# Editing a minibinder against a BON domain-containing protein

The starting design was a 92-residue minibinder that laid its second strand along a strand of its target, a BON domain-containing protein from an Armatimonadota bacterium. All structures and binding outcomes here were computed, not measured.

Target: MGDERAELADQIERAIANKLRMWAIHVEVTDETVVLQGGVRTSQEYHQAMEVAHELAGKRGVIAEIIVRQEPTTHE

Starting design: SPSYFTINLRAEDPNGEPASYSLAFPKKFLSEEIQKEIKKIGEKAAKEFKAEIAKNAGGKKSISEIAREILLKILKIIKAYALAYRLKKLLQ

Structure prediction before any mutation:
């Protein structure tokens, strides 16, 4: 029972990493929140991370502590 | 439009570095009227954030801790609205 929040945090963290193709966001889950911490390269990546977290958060609020570096993507 | 609304807290530290923190919550658990009220609460929270940062200059709390405390208080308010909305729908 107590491991369910850790499993959800791992799930969200992996889903964000897969979507962004980088491991840049750490996820913590509490009873009421999903907390995202880290940095991304663009506003599009920020919105993608928020959307993934929101899709998996259920009734939890998503709190984002994410720096957007405003760098162009190097992938094409 | 996104399926969630956001509240953003923005400030600069004394070195001019930007600090930005967001809370997102699903729109489906709230009426549009309540979403407008929460937007106003978010605007007041942005002022509180800047005031708390100034008050805590050289203090024990980081900017991220101040932001998280404010956003958690707002989240409690949002969840109270969501519960009330659900109960109202059930009683109709």
């Amino acid at each position: 029972m107590g491991d369910e929040r850790a499993e959800l945090a791992d799930q969200i963290e992996r889903a964000i990493a897969n979507k962004l193709r980088m491991w840049a966001i750490h996820v913590e889950v509490t009873d009421e929140t999903v907390v995202l911490q880290g940095g991304v390269r663009t506003s599009q990546e920020y919105h993608q991370a928020m959307e993934v977290a929101h899709e998996l958060a259920g009734k939890r609020g998503v709190i984002a502590e994410i720096i957007v570096r405003q760098e162009p993507t190097t992938h094409e | 439009s996104p399926s969630y609304f956001t509240i953003n807290l923005r400030a600069e530290d004394p070195n001019g570095e930007p600090a930005s923190y967001s809370l997102a919550f699903p729109k489906k658990f709230l009426s549009e009227e309540i979403q407008k009220e929460i937007k106003k609460i978010g605007e007041k929270a942005a002022k509180e954030f800047k005031a708390e940062i100034a008050k805590n200059a050289g203090g024990k709390k980081s900017i991220s801790e101040i932001a998280r405390e404010i956003l958690l208080k707002i989240l409690k308010i949002i969840k109270a609205y969501a519960l009330a909305y659900r109960l109202k729908k059930l009683l109709q």

Binder S22 and A24 made backbone hydrogen bonds with target A64 and V62. On one side, binder Y4 and P26 rested against the target helix carrying H54. On the other, the binder's second helix covered target I63, and its R68 formed a salt bridge with target E65.

## L to F at position 71, R to A at position 86

These edits yielded a binder predicted to grip the target more firmly than the starting design. F71 packed on target I63 as leucine had, although binder L72 lost that contact. R86 had sat near target K59, so alanine plausibly relieved a repulsion between positive charges. Either edit could have been responsible, and both were carried forward.

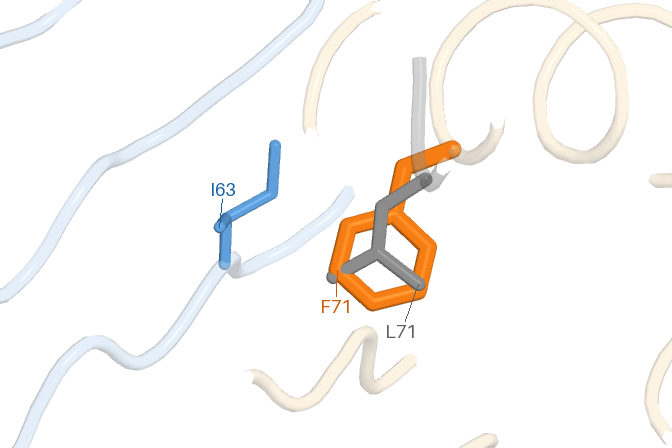
L to F at position 71 beside target I63, with the old side chain gray, the new one orange and target residues blue. Dashes in these pictures mark polar contacts in a single prediction; only those that persist from model to model count as bonds in the text.

## A to G at position 11, Y to V at position 21, F to Y at position 25, S to T at position 64

The sequence containing these edits was predicted to bind more tightly and became the best design so far. F25 had packed on target R60; Y25 also reached K59 and G61 and hydrogen-bonded to the K59 backbone. Binder T64 packed on target E65, which serine had only grazed, while V21 largely gave up tyrosine's contact there. Position 11 made no steady contact either way. No single edit could be credited.

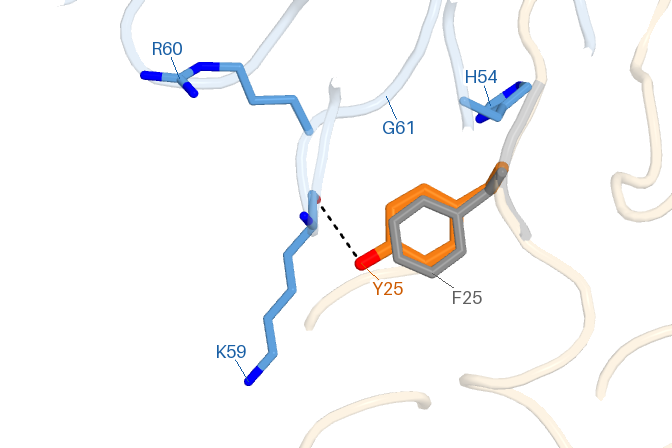
F to Y at position 25, with target H54, K59, R60 and G61.

## Y to M at position 4, Y to R at position 25

Relative to the best design so far, this pair seemed to strongly disfavor predicted complex formation. No reliable pose emerged. Binder Y4 had hydrogen-bonded to target H47 and packed on M50, E51 and H54. Both edits removed aromatic rings, and arginine may also have been repelled by target K59 and R60.

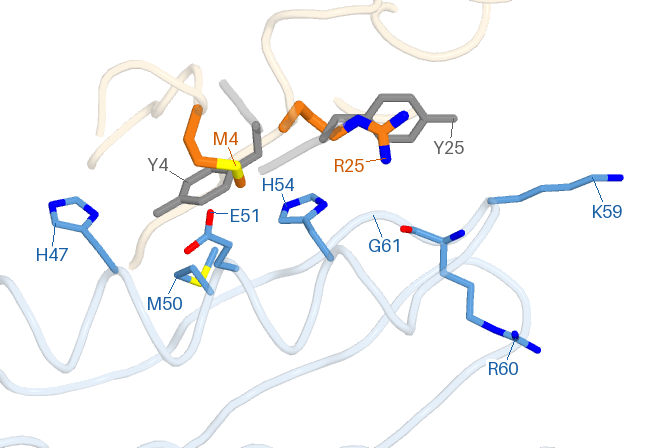
Y to M at position 4 and Y to R at position 25, with target H47, M50, E51, H54 and K59 to G61.

## P to E at position 2, A to V at position 24, F to E at position 29, R to Q at position 68

With these edits in place, the binder was predicted to fall far below the best design so far, and its placement was uncertain. Valine may have crowded the strand pairing at target V62. The other edits replaced the ring against target K59, removed the charge paired with E65 and put an acid near E51.

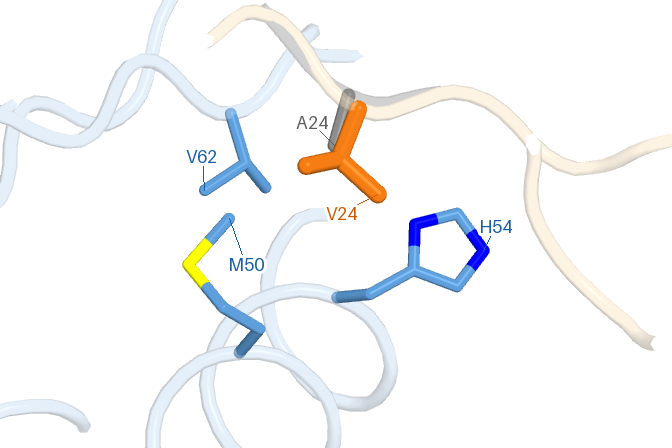
A to V at position 24, with target M50, H54 and V62.

## L to Y at position 23, Y to F at position 25, L to E at position 75, K to T at position 79

This candidate was expected to grip much less firmly and had no dependable pose. Binder L75 had packed on target E32 and K79 had salt-bridged to it, so the edits may have exchanged attraction for repulsion. Y23 added bulk to the pairing strand. F25 lacked tyrosine's hydroxyl, though the starting design had accommodated it.

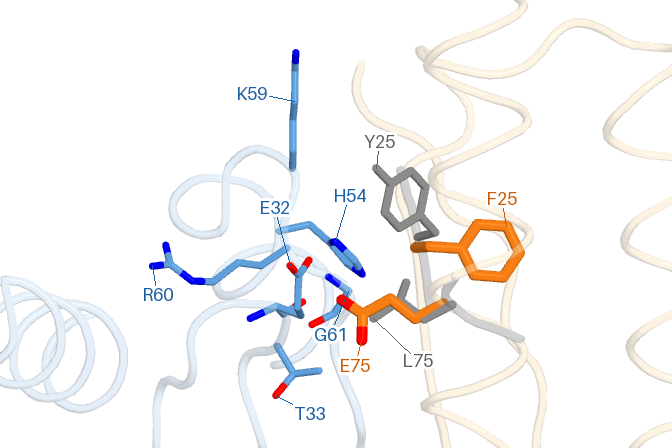
Y to F at position 25 and L to E at position 75, laid onto the earlier design's pose, with target E32, T33, H54 and K59 to G61.

## L to K at position 23

The sequence containing this edit was predicted to bind far more loosely, with no settled pose. Leucine had only brushed target V62 and I63, so lost contacts explained little. A charge may have been unwelcome in these nonpolar surroundings, or may have disturbed the binder's fold.

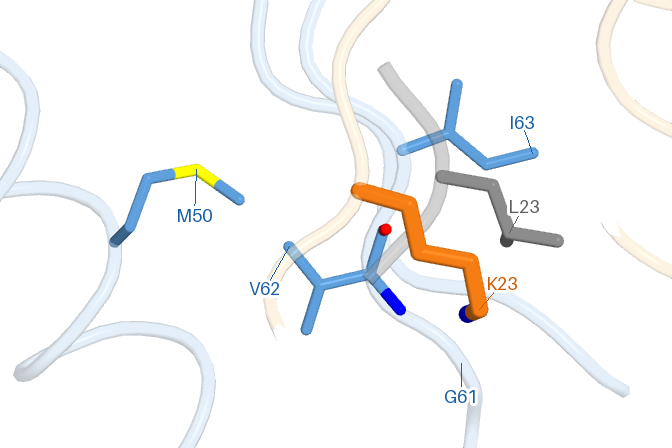
L to K at position 23, with target M50, G61, V62 and I63.

## S to Y at position 22, A to Q at position 24, Y to E at position 25, K to Y at position 79

These edits seemed to weigh heavily against the modelled complex, which could not be placed reliably. They enlarged both small residues pairing with target A64 and V62, removed the ring against R60 and took away the charge facing E32. Their effects could not be separated.

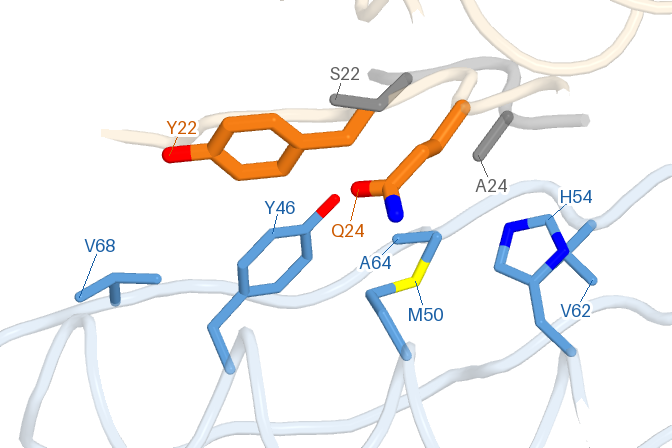
S to Y at position 22 and A to Q at position 24, with target Y46, M50, H54, V62, A64 and V68.

## T to I at position 64, F to Y at position 71

With this pair in place, the binder underperformed the best design so far by a wide predicted margin. Binder I64 still packed on target E65, but Y71 lost steady contact with I63, and binder S3 lost its hydrogen bond to target E51. A hydroxyl may have suited the nonpolar I63 patch poorly.

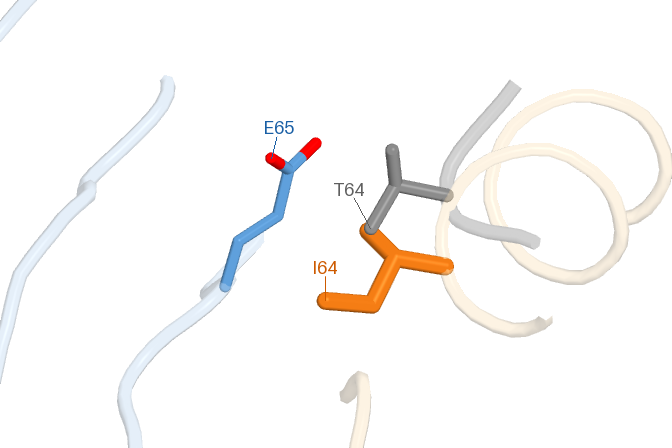
T to I at position 64, with target E65.

## S to F at position 20, R to H at position 68

These edits yielded a much weaker predicted grip. F20, like serine, only skimmed the target. H68 packed on target V35 and I63 but gave up arginine's salt bridge with E65, possibly leaving that acid without a positive partner.

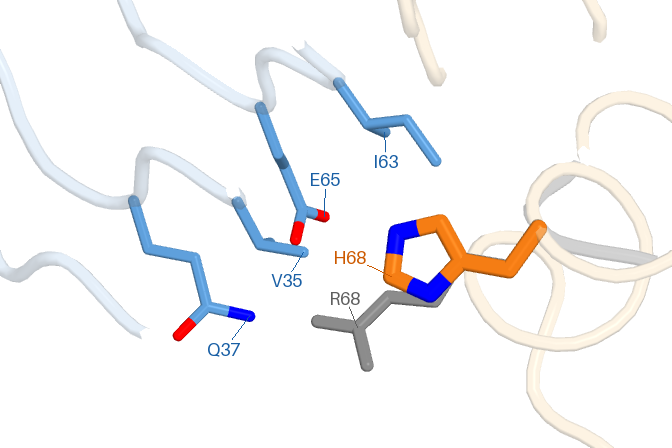
R to H at position 68, with target V35, Q37, I63 and E65.

## A to Y at position 24

The sequence containing this edit was predicted to bind more loosely. Tyrosine kept the backbone bond to target V62, hydrogen-bonded to Y46 and packed on Y46, M50, H54 and V62. However, binder Y4 lost its contacts with target H47 and M50, and S3 its bond to E51. The new ring apparently gained contacts at its neighbors' expense.

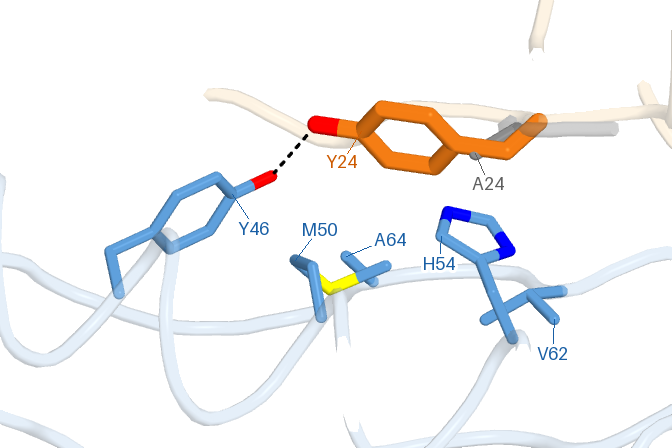
A to Y at position 24, with target Y46, M50, H54, V62 and A64.

## A to L at position 24, Y to Q at position 25

Relative to the best design so far, this pair seemed to sharply disfavor the computed complex, leaving its pose unresolved. Leucine again added bulk beside target V62, while glutamine offered no ring to lay over R60 and G61.

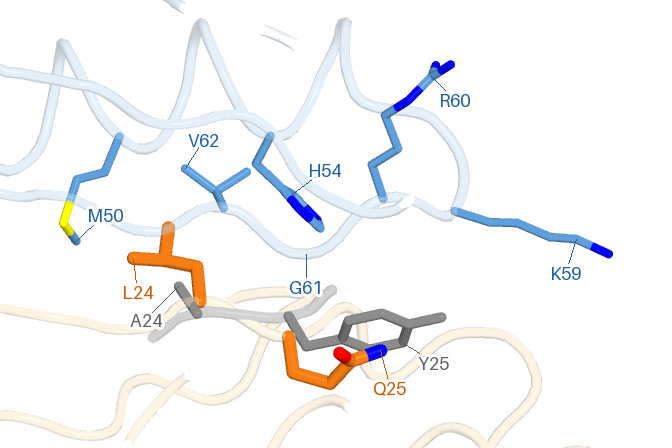
A to L at position 24 and Y to Q at position 25, with target M50, H54 and K59 to V62.

## S to F at position 22

With this edit in place, the binder was predicted to trail the best design so far badly. Phenylalanine kept the backbone bond to target A64 and packed on Y46 and A64, but lost serine's hydrogen bond to Y46. The site seemed to prefer a small polar side chain.

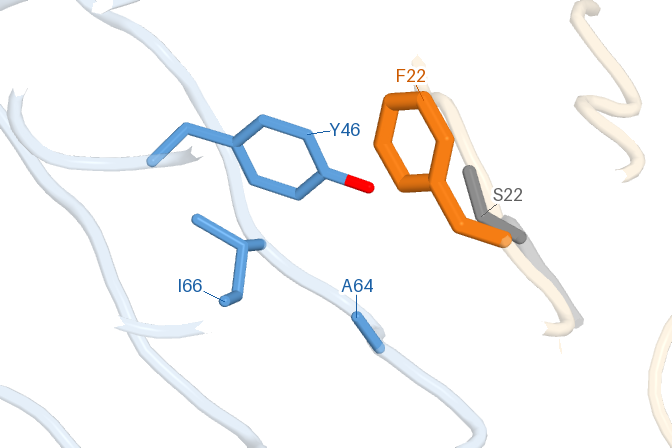
S to F at position 22, with target Y46, A64 and I66.

## Y to F at position 4, Y to G at position 25

This candidate was expected to hold the target far less firmly and found no convincing pose. F4 lacked a hydroxyl to offer target H47. G25 removed the side chain covering target K59 to G61 and may have loosened the pairing strand.

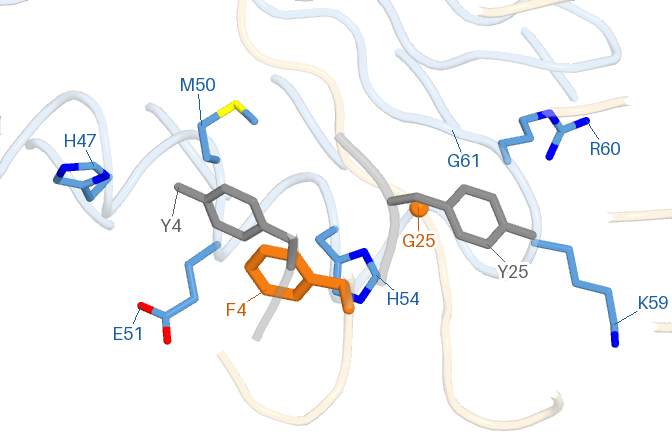
Y to F at position 4 and Y to G at position 25, with target H47, M50, E51, H54 and K59 to G61.

## S to H at position 22, Y to R at position 25, F to E at position 29, L to F at position 72

The sequence containing these edits bound much more loosely in the prediction, and its position was uncertain. Histidine put bulk beside target Y46, and charged residues replaced both rings against target K59. Binder L72 had only grazed target T33, so the effect of F72 was unclear.

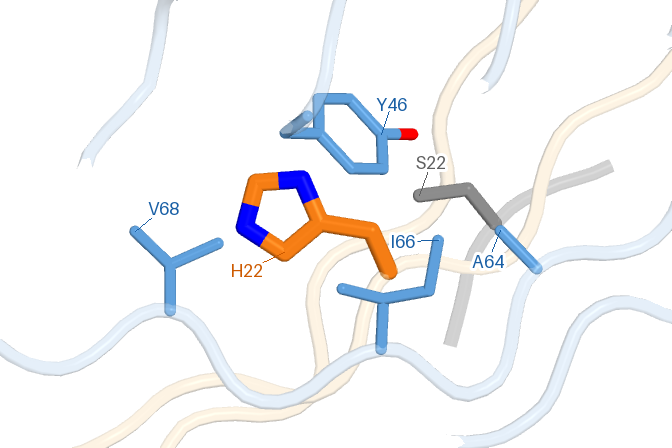
S to H at position 22, with target Y46, A64, I66 and V68.

## L to M at position 23, K to R at position 79

Though conservative, these edits seemed to strongly disfavor predicted association. M23 packed on target I63. R79 hydrogen-bonded to the target D31 backbone and packed on E32, losing lysine's salt bridge with E32 and bond to the K59 backbone. Binder S3 switched from target E51 to H54, and Y4 lost H47 and M50, suggesting that the whole binder had shifted.

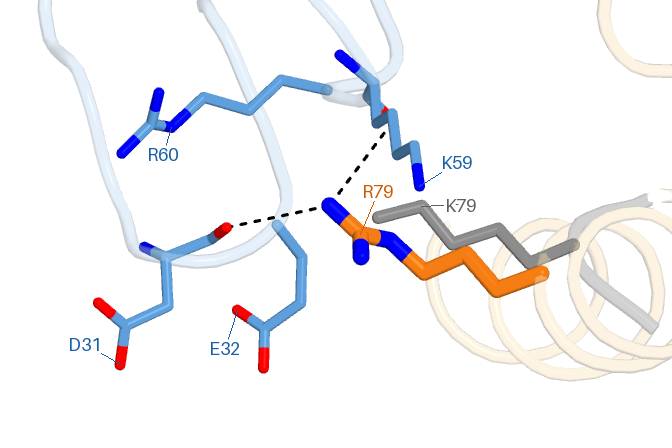
K to R at position 79, with target D31, E32, K59 and R60.

## Y to A at position 4

With this edit in place, the binder was predicted to underperform the best design so far. Alanine touched only target H54, giving up H47, M50 and E51. Binder S3 and Y25 also lost their bonds to target E51 and K59, so the tyrosine probably steadied more than its own site.

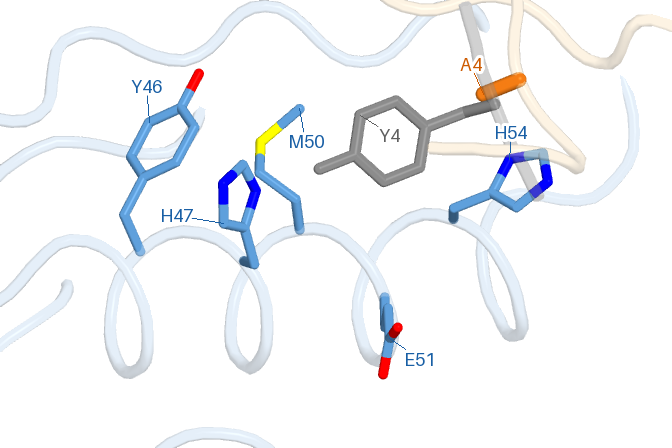
Y to A at position 4, with target Y46, H47, M50, E51 and H54.

## A to R at position 19

This edit yielded a binder predicted to grip more firmly than the best design so far, and it was kept. Alanine had made no steady contact, whereas arginine formed a salt bridge with target E65, taking over from binder R68. Binder L23 gained packing on target I63, and binder T64 on V35 and Q37, apparently offsetting the packing that Y25 lost on K59 and L75 on G61.

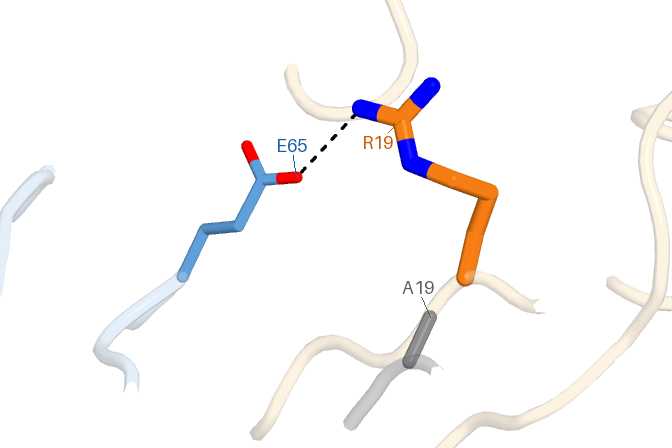
A to R at position 19, with target E65.

## The resulting design

That last candidate was the best overall, with a confidently modelled interface and far better predicted binding than the start. It carried the new residues G11, R19, V21, Y25, T64, F71 and A86.

Final design: SPSYFTINLRGEDPNGEPRSVSLAYPKKFLSEEIQKEIKKIGEKAAKEFKAEIAKNAGGKKSITEIAREIFLKILKIIKAYALAYALKKLLQ

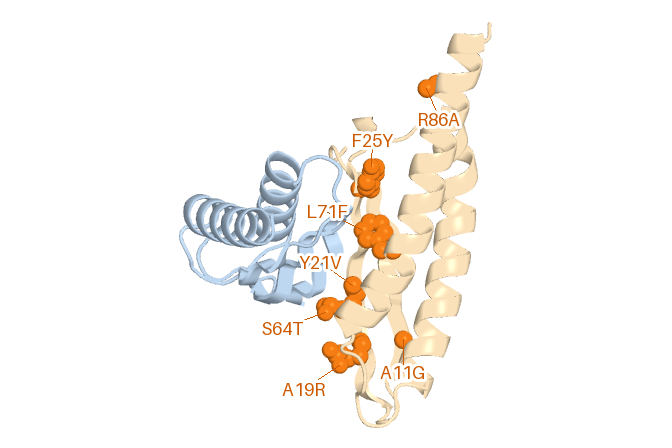
The final complex, with the target pale blue, the binder pale orange and side chains that differ from the start as orange spheres.

## What this target wants

The predictions favored a binder strand paired with target V62 and A64, with small side chains at positions 22 and 24 and leucine between them. They favored tyrosine at position 4 against the target helix, aromatic rings at positions 25 and 29 beside target K59 to G61, and phenylalanine at position 71 over target I63. Target E65 suited an arginine partner, best supplied from position 19.

The predictions argued against bulk at positions 22 and 24, even when it added contacts, and against lysine at position 23. Less certainly, because those edits came in groups, they discouraged losing the ring at position 25, replacing binder K79, or placing acid against target E32 or positive charge near target K59.